Student: A lone asparagine sits among the strand residues of this site, flanked by leucine and valine. The target is a nucleotidyltransferase domain-containing protein from Bacillota, and the binder is a nanobody, numbered sequentially along its chain.

Target: MDILTVLNSKDIIVKKITHHIELFNTFKKVYLFGSIVSKKRNPNDVDLLLIYEEFSSELLKDLDMIRTVFNQLYGLSFDLNVLSEAEEKESNFLGRLNSNYLRIK

Starting nanobody: EVQLVESGGGLVQAGGSLRLSCAASGFTFSTNSFGWYRQAPGKQRVVVASITSRGSTYYSNSVKGRFTISRDNAKNTVYLQMNSLKPEDTAVYYCAKHYSDVRGFSPRLVDYWGQGTQVTVSS

Structure prediction before any mutation:
Amino acid sequence: MDILTVLNSKDIIVKKITHHIELFNTFKKVYLFGSIVSKKRNPNDVDLLLIYEEFSSELLKDLDMIRTVFNQLYGLSFDLNVLSEAEEKESNFLGRLNSNYLRIK
Amino acid sequence: EVQLVESGGGLVQAGGSLRLSCAASGFTFSTNSFGWYRQAPGKQRVVVASITSRGSTYYSNSVKGRFTISRDNAKNTVYLQMNSLKPEDTAVYYCAKHYSDVRGFSPRLVDYWGQGTQVTVSS
Repeated sequence: MDILTVLNSKDIIVKKITHHIELFNTFKKVYLFGSIVSKKRNPNDVDLLLIYEEFSSELLKDLDMIRTVFNQLYGLSFDLNVLSEAEEKESNFLGRLNSNYLRIK
Repeated sequence: EVQLVESGGGLVQAGGSLRLSCAASGFTFSTNSFGWYRQAPGKQRVVVASITSRGSTYYSNSVKGRFTISRDNAKNTVYLQMNSLKPEDTAVYYCAKHYSDVRGFSPRLVDYWGQGTQVTVSS
């Protein structure tokens, strides 16, 4: 296990996101999913699902800040998936993950 | 001036195939995320597929396994290969550039829309 794999472990990622939870204020729900949750040995980009209730220009600013802050502070690249509550319900995005996700917010 | 120009739409029989193209200009193509969206008569515009600058893809449940989104950074072009077409795939298909490099599901995250290309699938 190399240093980059240790830095991107599920528990470390959750702690980093929780430390900066104010950056996610425009999102009602935040989920971690993908290979980091399914315990793969060679993790890909960190997959986040961000669910909003009301669209706003502040949401777009938060997206830019989330990408910038986590990349600059931790070298993390997020694969961000952004949906409204209605869009998530229609796509059944969470259902398609077969419980392989963790709710952070 | 940002431009997204779709082509490749048309009339096709059920079970057939079409390949849509989206030629992009007026911005740096390689660092942007794109999507294909569609709008059937009387319906909302919804995501079909998206692709990030790194090549991460998403497909809606209704098209997964049948459609493939791809990009060619050398040609500044996004593609949608549509196979096993069904009458319910009938819609205007829009190419879209997103505000940021996210896997875009929401039309509200679209920065620029193309003009759209009609796809009609007959039984």

How do they meet?

Tutor: The structures are computed, so every effect on binding is a prediction rather than a measurement. The binder's CDR3 loop lies along the target strand around that asparagine, Asn81, and reaches neighbouring helices. CDR2 meets target Asp45 and Asp79, while the framework approaches target Arg96.

Student: What does Asp101Lys/Ser106Phe do in CDR3?

Tutor: It scores below the start. Binder Asp101 had a backbone hydrogen bond to target Arg67, and Ser106 bonded to target Tyr52 and Glu87. The variant cannot be placed reliably, and neither substitution can be singled out.

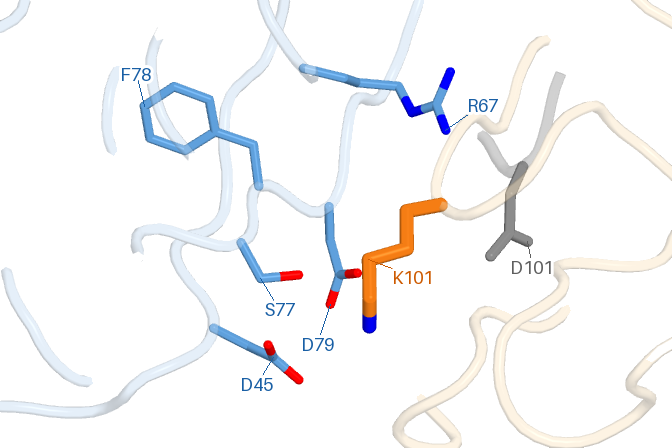
Asp101Lys near target Asp45, Arg67 and Asp79, with the old side chain gray, the new one orange and target residues blue. In every panel, a dashed line is a polar contact in that particular model; some don't hold up in repeat predictions, and the text doesn't count them.

Student: And Val102Tyr, in the same loop?

Tutor: This ranks lower than the start. Valine rests against target Leu80, and tyrosine also reaches Val82. Binder Arg103 gains a backbone bond to target Val82 but loses its salt bridge to Asp79, so accommodating the ring may shift the loop unfavorably.

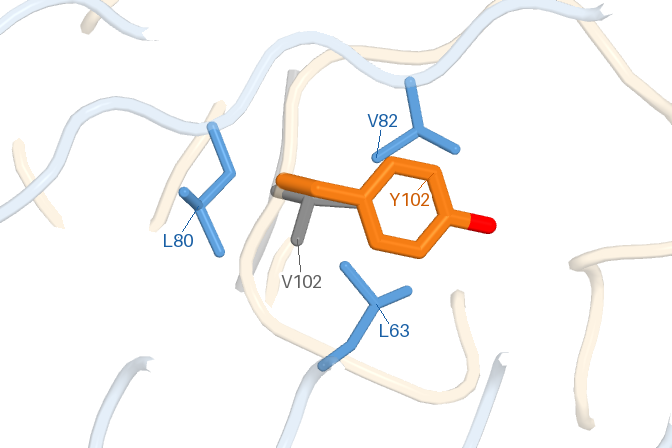
Val102Tyr beside target Leu63, Leu80 and Val82.

Student: What about Val102Tyr/Ser106Lys?

Tutor: It scores far below the start, with no dependable placement on the target. Since tyrosine alone costs less, the long, charged lysine probably adds harm where serine bonded to target Tyr52 and Glu87.

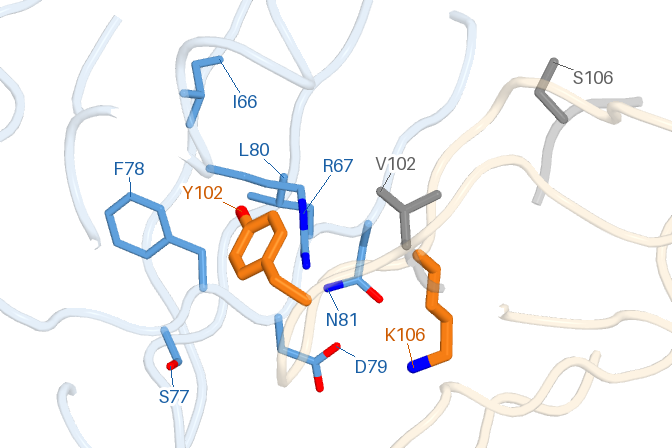
Val102Tyr/Ser106Lys laid onto the earlier pose, with target Arg67, Asp79, Leu80 and Asn81.

Student: How does the CDR3 charge reversal Arg108Glu fare?

Tutor: It ranks far higher and becomes the running best. Both side chains lie against target Phe55. Elsewhere, binder Val102 and Arg103 gain contacts with target Val82, and Ser100 gains a backbone bond to target Arg67, though contacts with target Phe78 and Phe93 go. Removing arginine may let the loop settle along the strand.

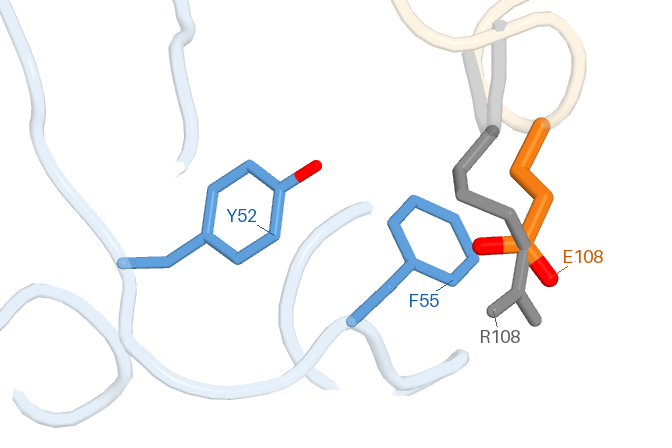
Arg108Glu beside target Tyr52 and Phe55.

Student: From there, what about Phe105Ser/Leu109Phe in CDR3?

Tutor: The pair is far inferior by the score. Serine hydrogen-bonds to target Glu87 but gives up the ring's packing against Leu83, Glu87 and Ser91. Binder Phe109 extends beyond target Val82 to Tyr52, Phe55 and Leu59, while bonds to target Asp64 and Arg67 disappear. Either lost packing or added bulk could be responsible.

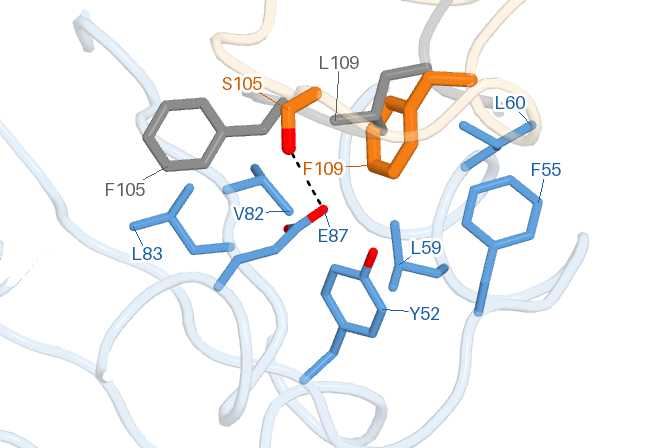
Phe105Ser/Leu109Phe among target Tyr52, Phe55, Leu59, Val82, Leu83 and Glu87.

Student: What happens with Thr52Leu in CDR2?

Tutor: It scores above the running best and is kept. Threonine had no lasting contact, whereas leucine leans on target Asp79. Binder Tyr58, Tyr59 and Asn61 also gain contacts with target Phe93, Arg96 and Ser91, respectively. The longer nonpolar side chain may help seat this whole flank.

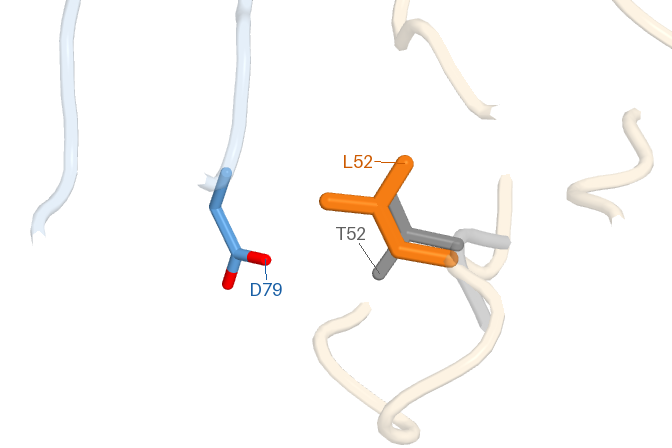
Thr52Leu beside target Asp79.

Student: And Tyr58Ala/Tyr99Glu, spanning CDR2 and CDR3?

Tutor: That ranks far lower than the running best, and its docking is uncertain. It removes one ring from target Phe93 and another from Leu60 and Asp64. Glutamate might also repel target Asp64, but these effects cannot be separated.

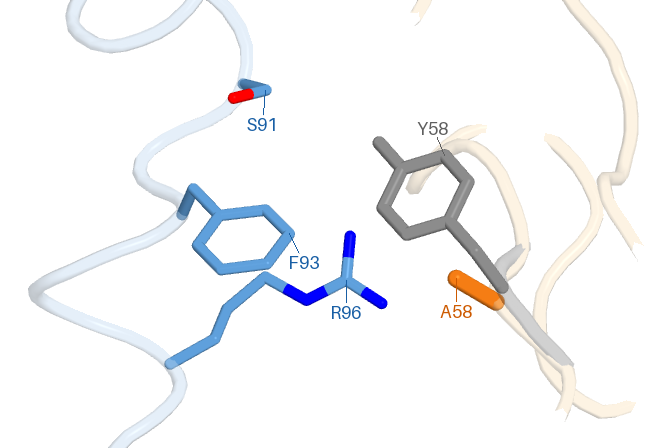
Tyr58Ala laid onto the earlier pose, with target Ser91, Phe93 and Arg96.

Student: How about Ser100Asn/Asp101Phe in CDR3?

Tutor: It scores far below the running best. Asparagine loses serine's bonds to target Asp64 and Arg67. Phenylalanine trades the backbone bond to target Arg67 for one to Leu80 and presses against Leu63, Asp64 and Arg67. Binder Leu52, Tyr59 and Asn61 lose contacts, so the local packing may come at that flank's expense.

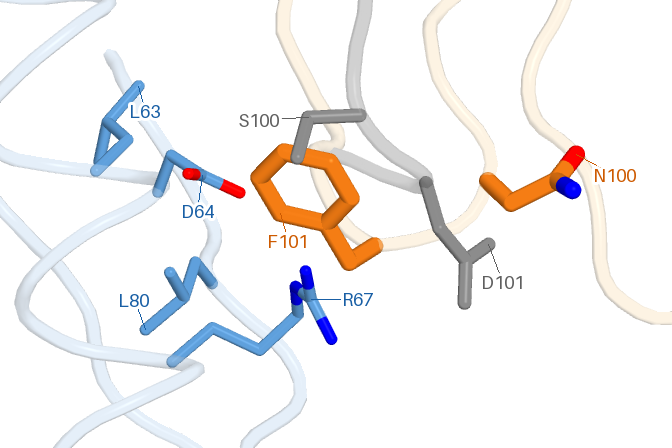
Ser100Asn/Asp101Phe with target Leu63, Asp64, Arg67 and Leu80.

Student: What does Tyr58Ala/Asp101Ser give?

Tutor: A variant far inferior to the running best by the score. Alanine no longer reaches target Phe93, and serine only grazes Arg67. Hydrogen bonds to target Ser91 and Arg96 go too, along with packing against Asn81. Either substitution might loosen the fit.

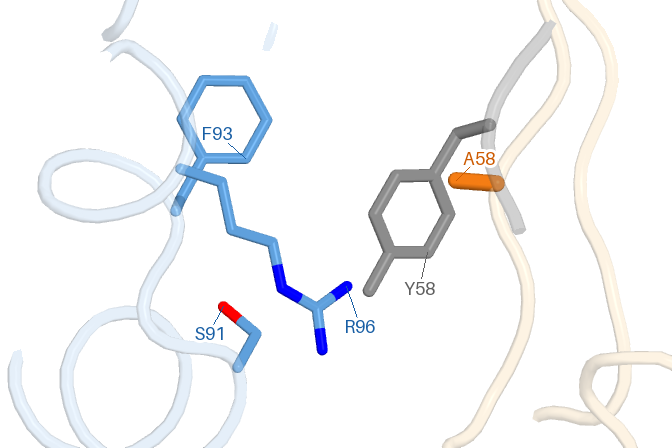
Tyr58Ala near target Ser91, Phe93 and Arg96.

Student: And His98Gly/Pro107Asp, both in CDR3?

Tutor: This ranks higher, and both substitutions are carried forward. Neither position holds a steady contact with the target before or after, so contacts do not explain the gain. Adding glycine and removing proline might let the loop bend more comfortably.

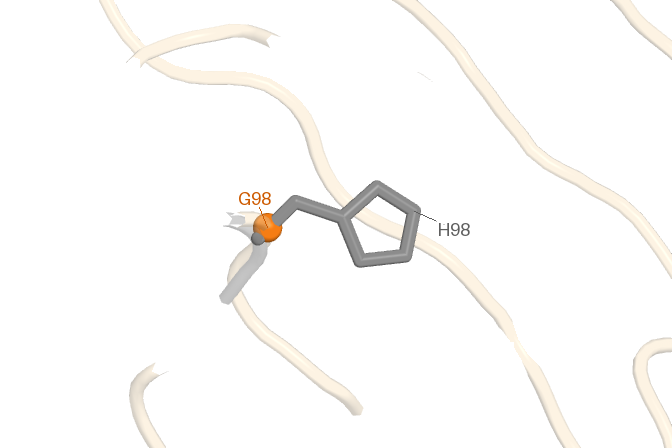
His98Gly, with no target residue close enough to be drawn.

Student: What does Asp101Ser do alone?

Tutor: It scores far below the new running best. The binder adopts a different pose, with serine merely brushing target Val82, Leu83 and Glu87. Although aspartate's bond to target Arg67 uses the backbone, its side chain may shape the loop or complement the arginine's charge.

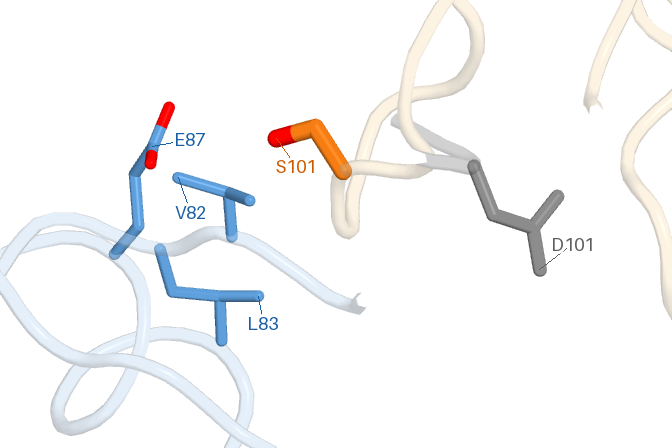
Asp101Ser with the old binder laid onto the new pose, near target Val82, Leu83 and Glu87.

Student: How does Tyr59Arg/Leu109His compare?

Tutor: It ranks far lower than the running best, and no trustworthy pose emerges. Binder Tyr59 had a backbone bond to target Arg96, which another arginine might repel. Histidine, being more polar than leucine, may also suit target Phe55 and Val82 poorly.

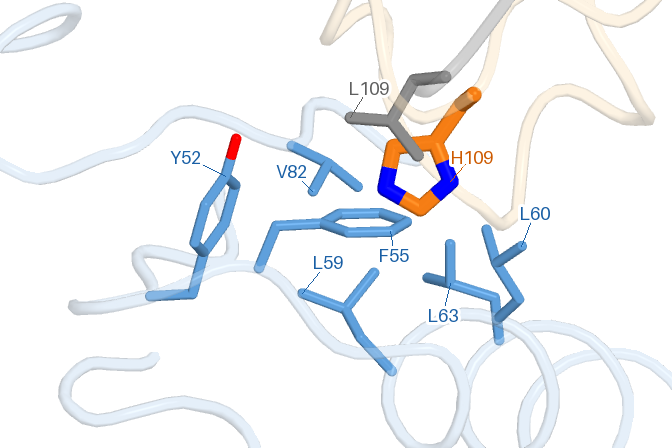
Leu109His laid onto the earlier pose, with target Tyr52, Phe55, Leu59 and Val82.

Student: What about Arg54Lys in CDR2?

Tutor: It scores about level with the running best, which stays. Arginine forms salt bridges with target Asp45 and Asp79, while lysine keeps the one to Asp45 and still hydrogen-bonds to Ser77. Either positive side chain seems adequate at this acidic patch.

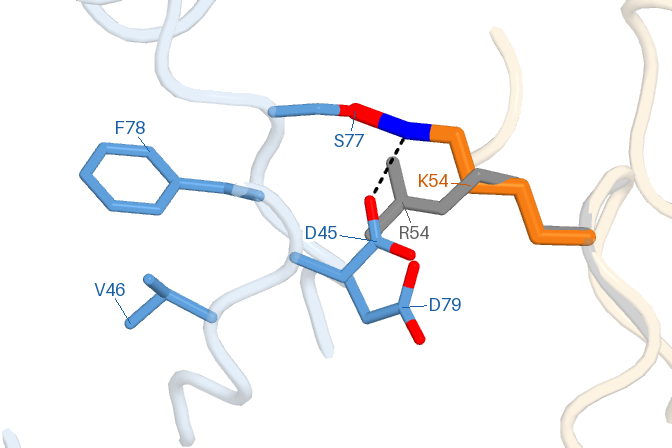
Arg54Lys beside target Asp45, Ser77 and Asp79.

Student: And Tyr58Val?

Tutor: By the score, it is far inferior to the running best. Valine scarcely reaches target Phe93, and binder Asn61 loses its bond to the backbone of target Ser91. This single substitution suggests that a short hydrophobic group cannot replace ring against ring packing.

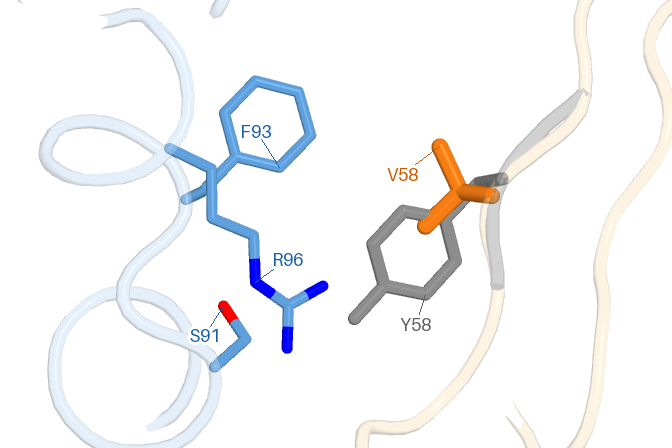
Tyr58Val near target Ser91, Phe93 and Arg96.

Student: What comes of Phe105Pro?

Tutor: The variant ranks far lower than the running best. Proline still contacts target Leu83 and Glu87, but binder Val102, Ser106 and Leu109 lose contacts with target Val82, Glu87 and Phe55, respectively. Its smaller size and constrained backbone may disturb the surrounding loop.

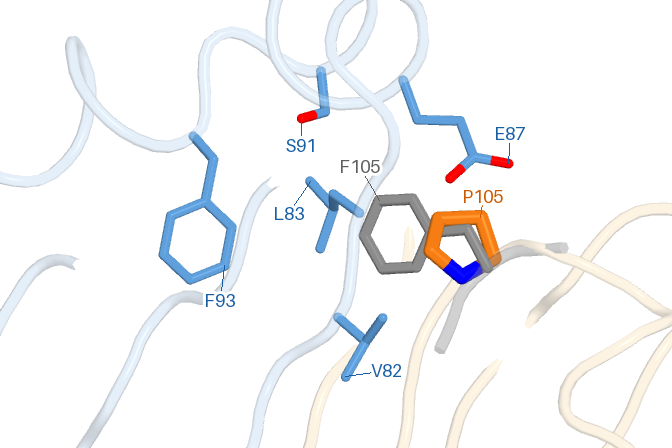
Phe105Pro with target Val82, Leu83, Glu87, Ser91 and Phe93.

Student: And Phe105Ile/Glu108Pro?

Tutor: That scores far below the running best. Isoleucine retains target Leu83 and Glu87, proline retains Phe55, and binder Ser106 even gains bonds to target Tyr52 and Glu87. The contacts leave this drop unexplained.

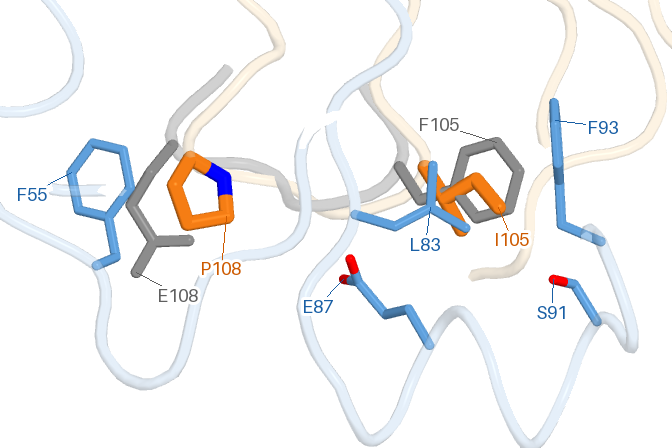
Phe105Ile/Glu108Pro with target Phe55, Leu83 and Glu87.

Student: How does Ser100Gln/Glu108Ala fare?

Tutor: It roughly ties with the running best and is not kept. Glutamine preserves the backbone bond to target Arg67, and alanine still meets Phe55. The earlier gain at binder position 108 may therefore owe more to losing arginine than to acquiring a negative charge.

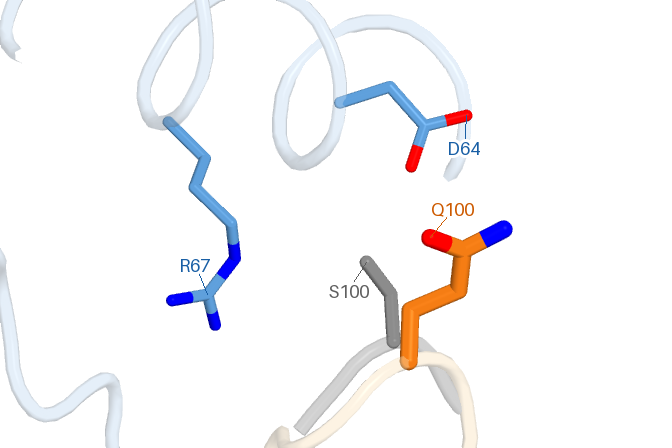
Ser100Gln beside target Asp64 and Arg67.

Student: What about Ser106Lys by itself?

Tutor: It ranks far lower than the running best. Serine's backbone bond to target Glu87 is lost, and lysine only skims Tyr52 and Glu87. An opposite charge nearby is evidently not enough, perhaps because this position has little room.

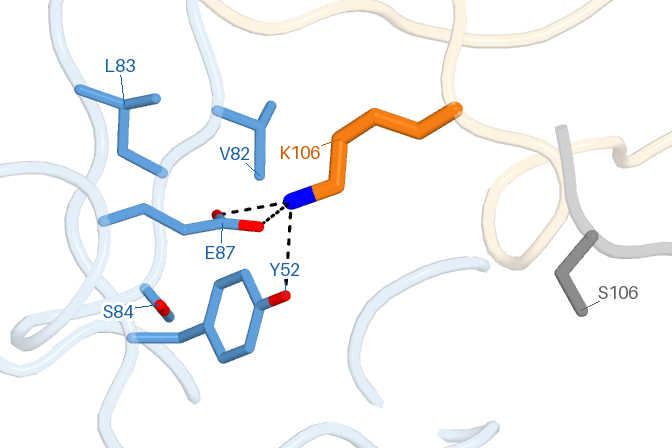
Ser106Lys with the old binder laid onto the new pose, near target Tyr52, Leu83 and Glu87.

Student: Which design is best overall?

Tutor: The one carrying Thr52Leu/His98Gly/Pro107Asp/Arg108Glu. It scores far above the start, and its interface is predicted with confidence.

Final nanobody: EVQLVESGGGLVQAGGSLRLSCAASGFTFSTNSFGWYRQAPGKQRVVVASILSRGSTYYSNSVKGRFTISRDNAKNTVYLQMNSLKPEDTAVYYCAKGYSDVRGFSDELVDYWGQGTQVTVSS

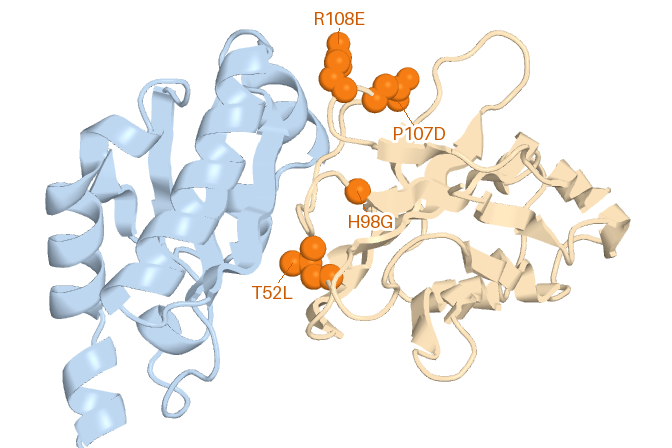
The whole final complex, with the target pale blue, the binder pale orange and side chains that differ from the start as orange spheres.

Student: So what does this target want from a binder?

Tutor: The predictions favor a CDR3 that pairs its backbone, at Arg103, with target Leu80 and Val82, surrounded by hydrophobic packing from binder Val102, Phe105 and Leu109. Toward the neighbouring helix, they favor aspartate at binder position 101 near target Arg67, with binder Tyr99 against target Leu60 and Asp64. The evidence for binder Tyr99 and Leu109 comes only from paired substitutions, as does that for Gly98 and Asp107.

In CDR2, they favor leucine at 52 against target Asp79, a positive side chain at 54 for target Asp45, and an aromatic ring at 58 against target Phe93. In CDR3, position 106 appears to prefer a small residue such as serine, while 108 accepts glutamate or, apparently, alanine. The choices to avoid in the binder are arginine at 108, tyrosine at 102, lysine at 106, proline at 105, serine at 101 and a small side chain at 58.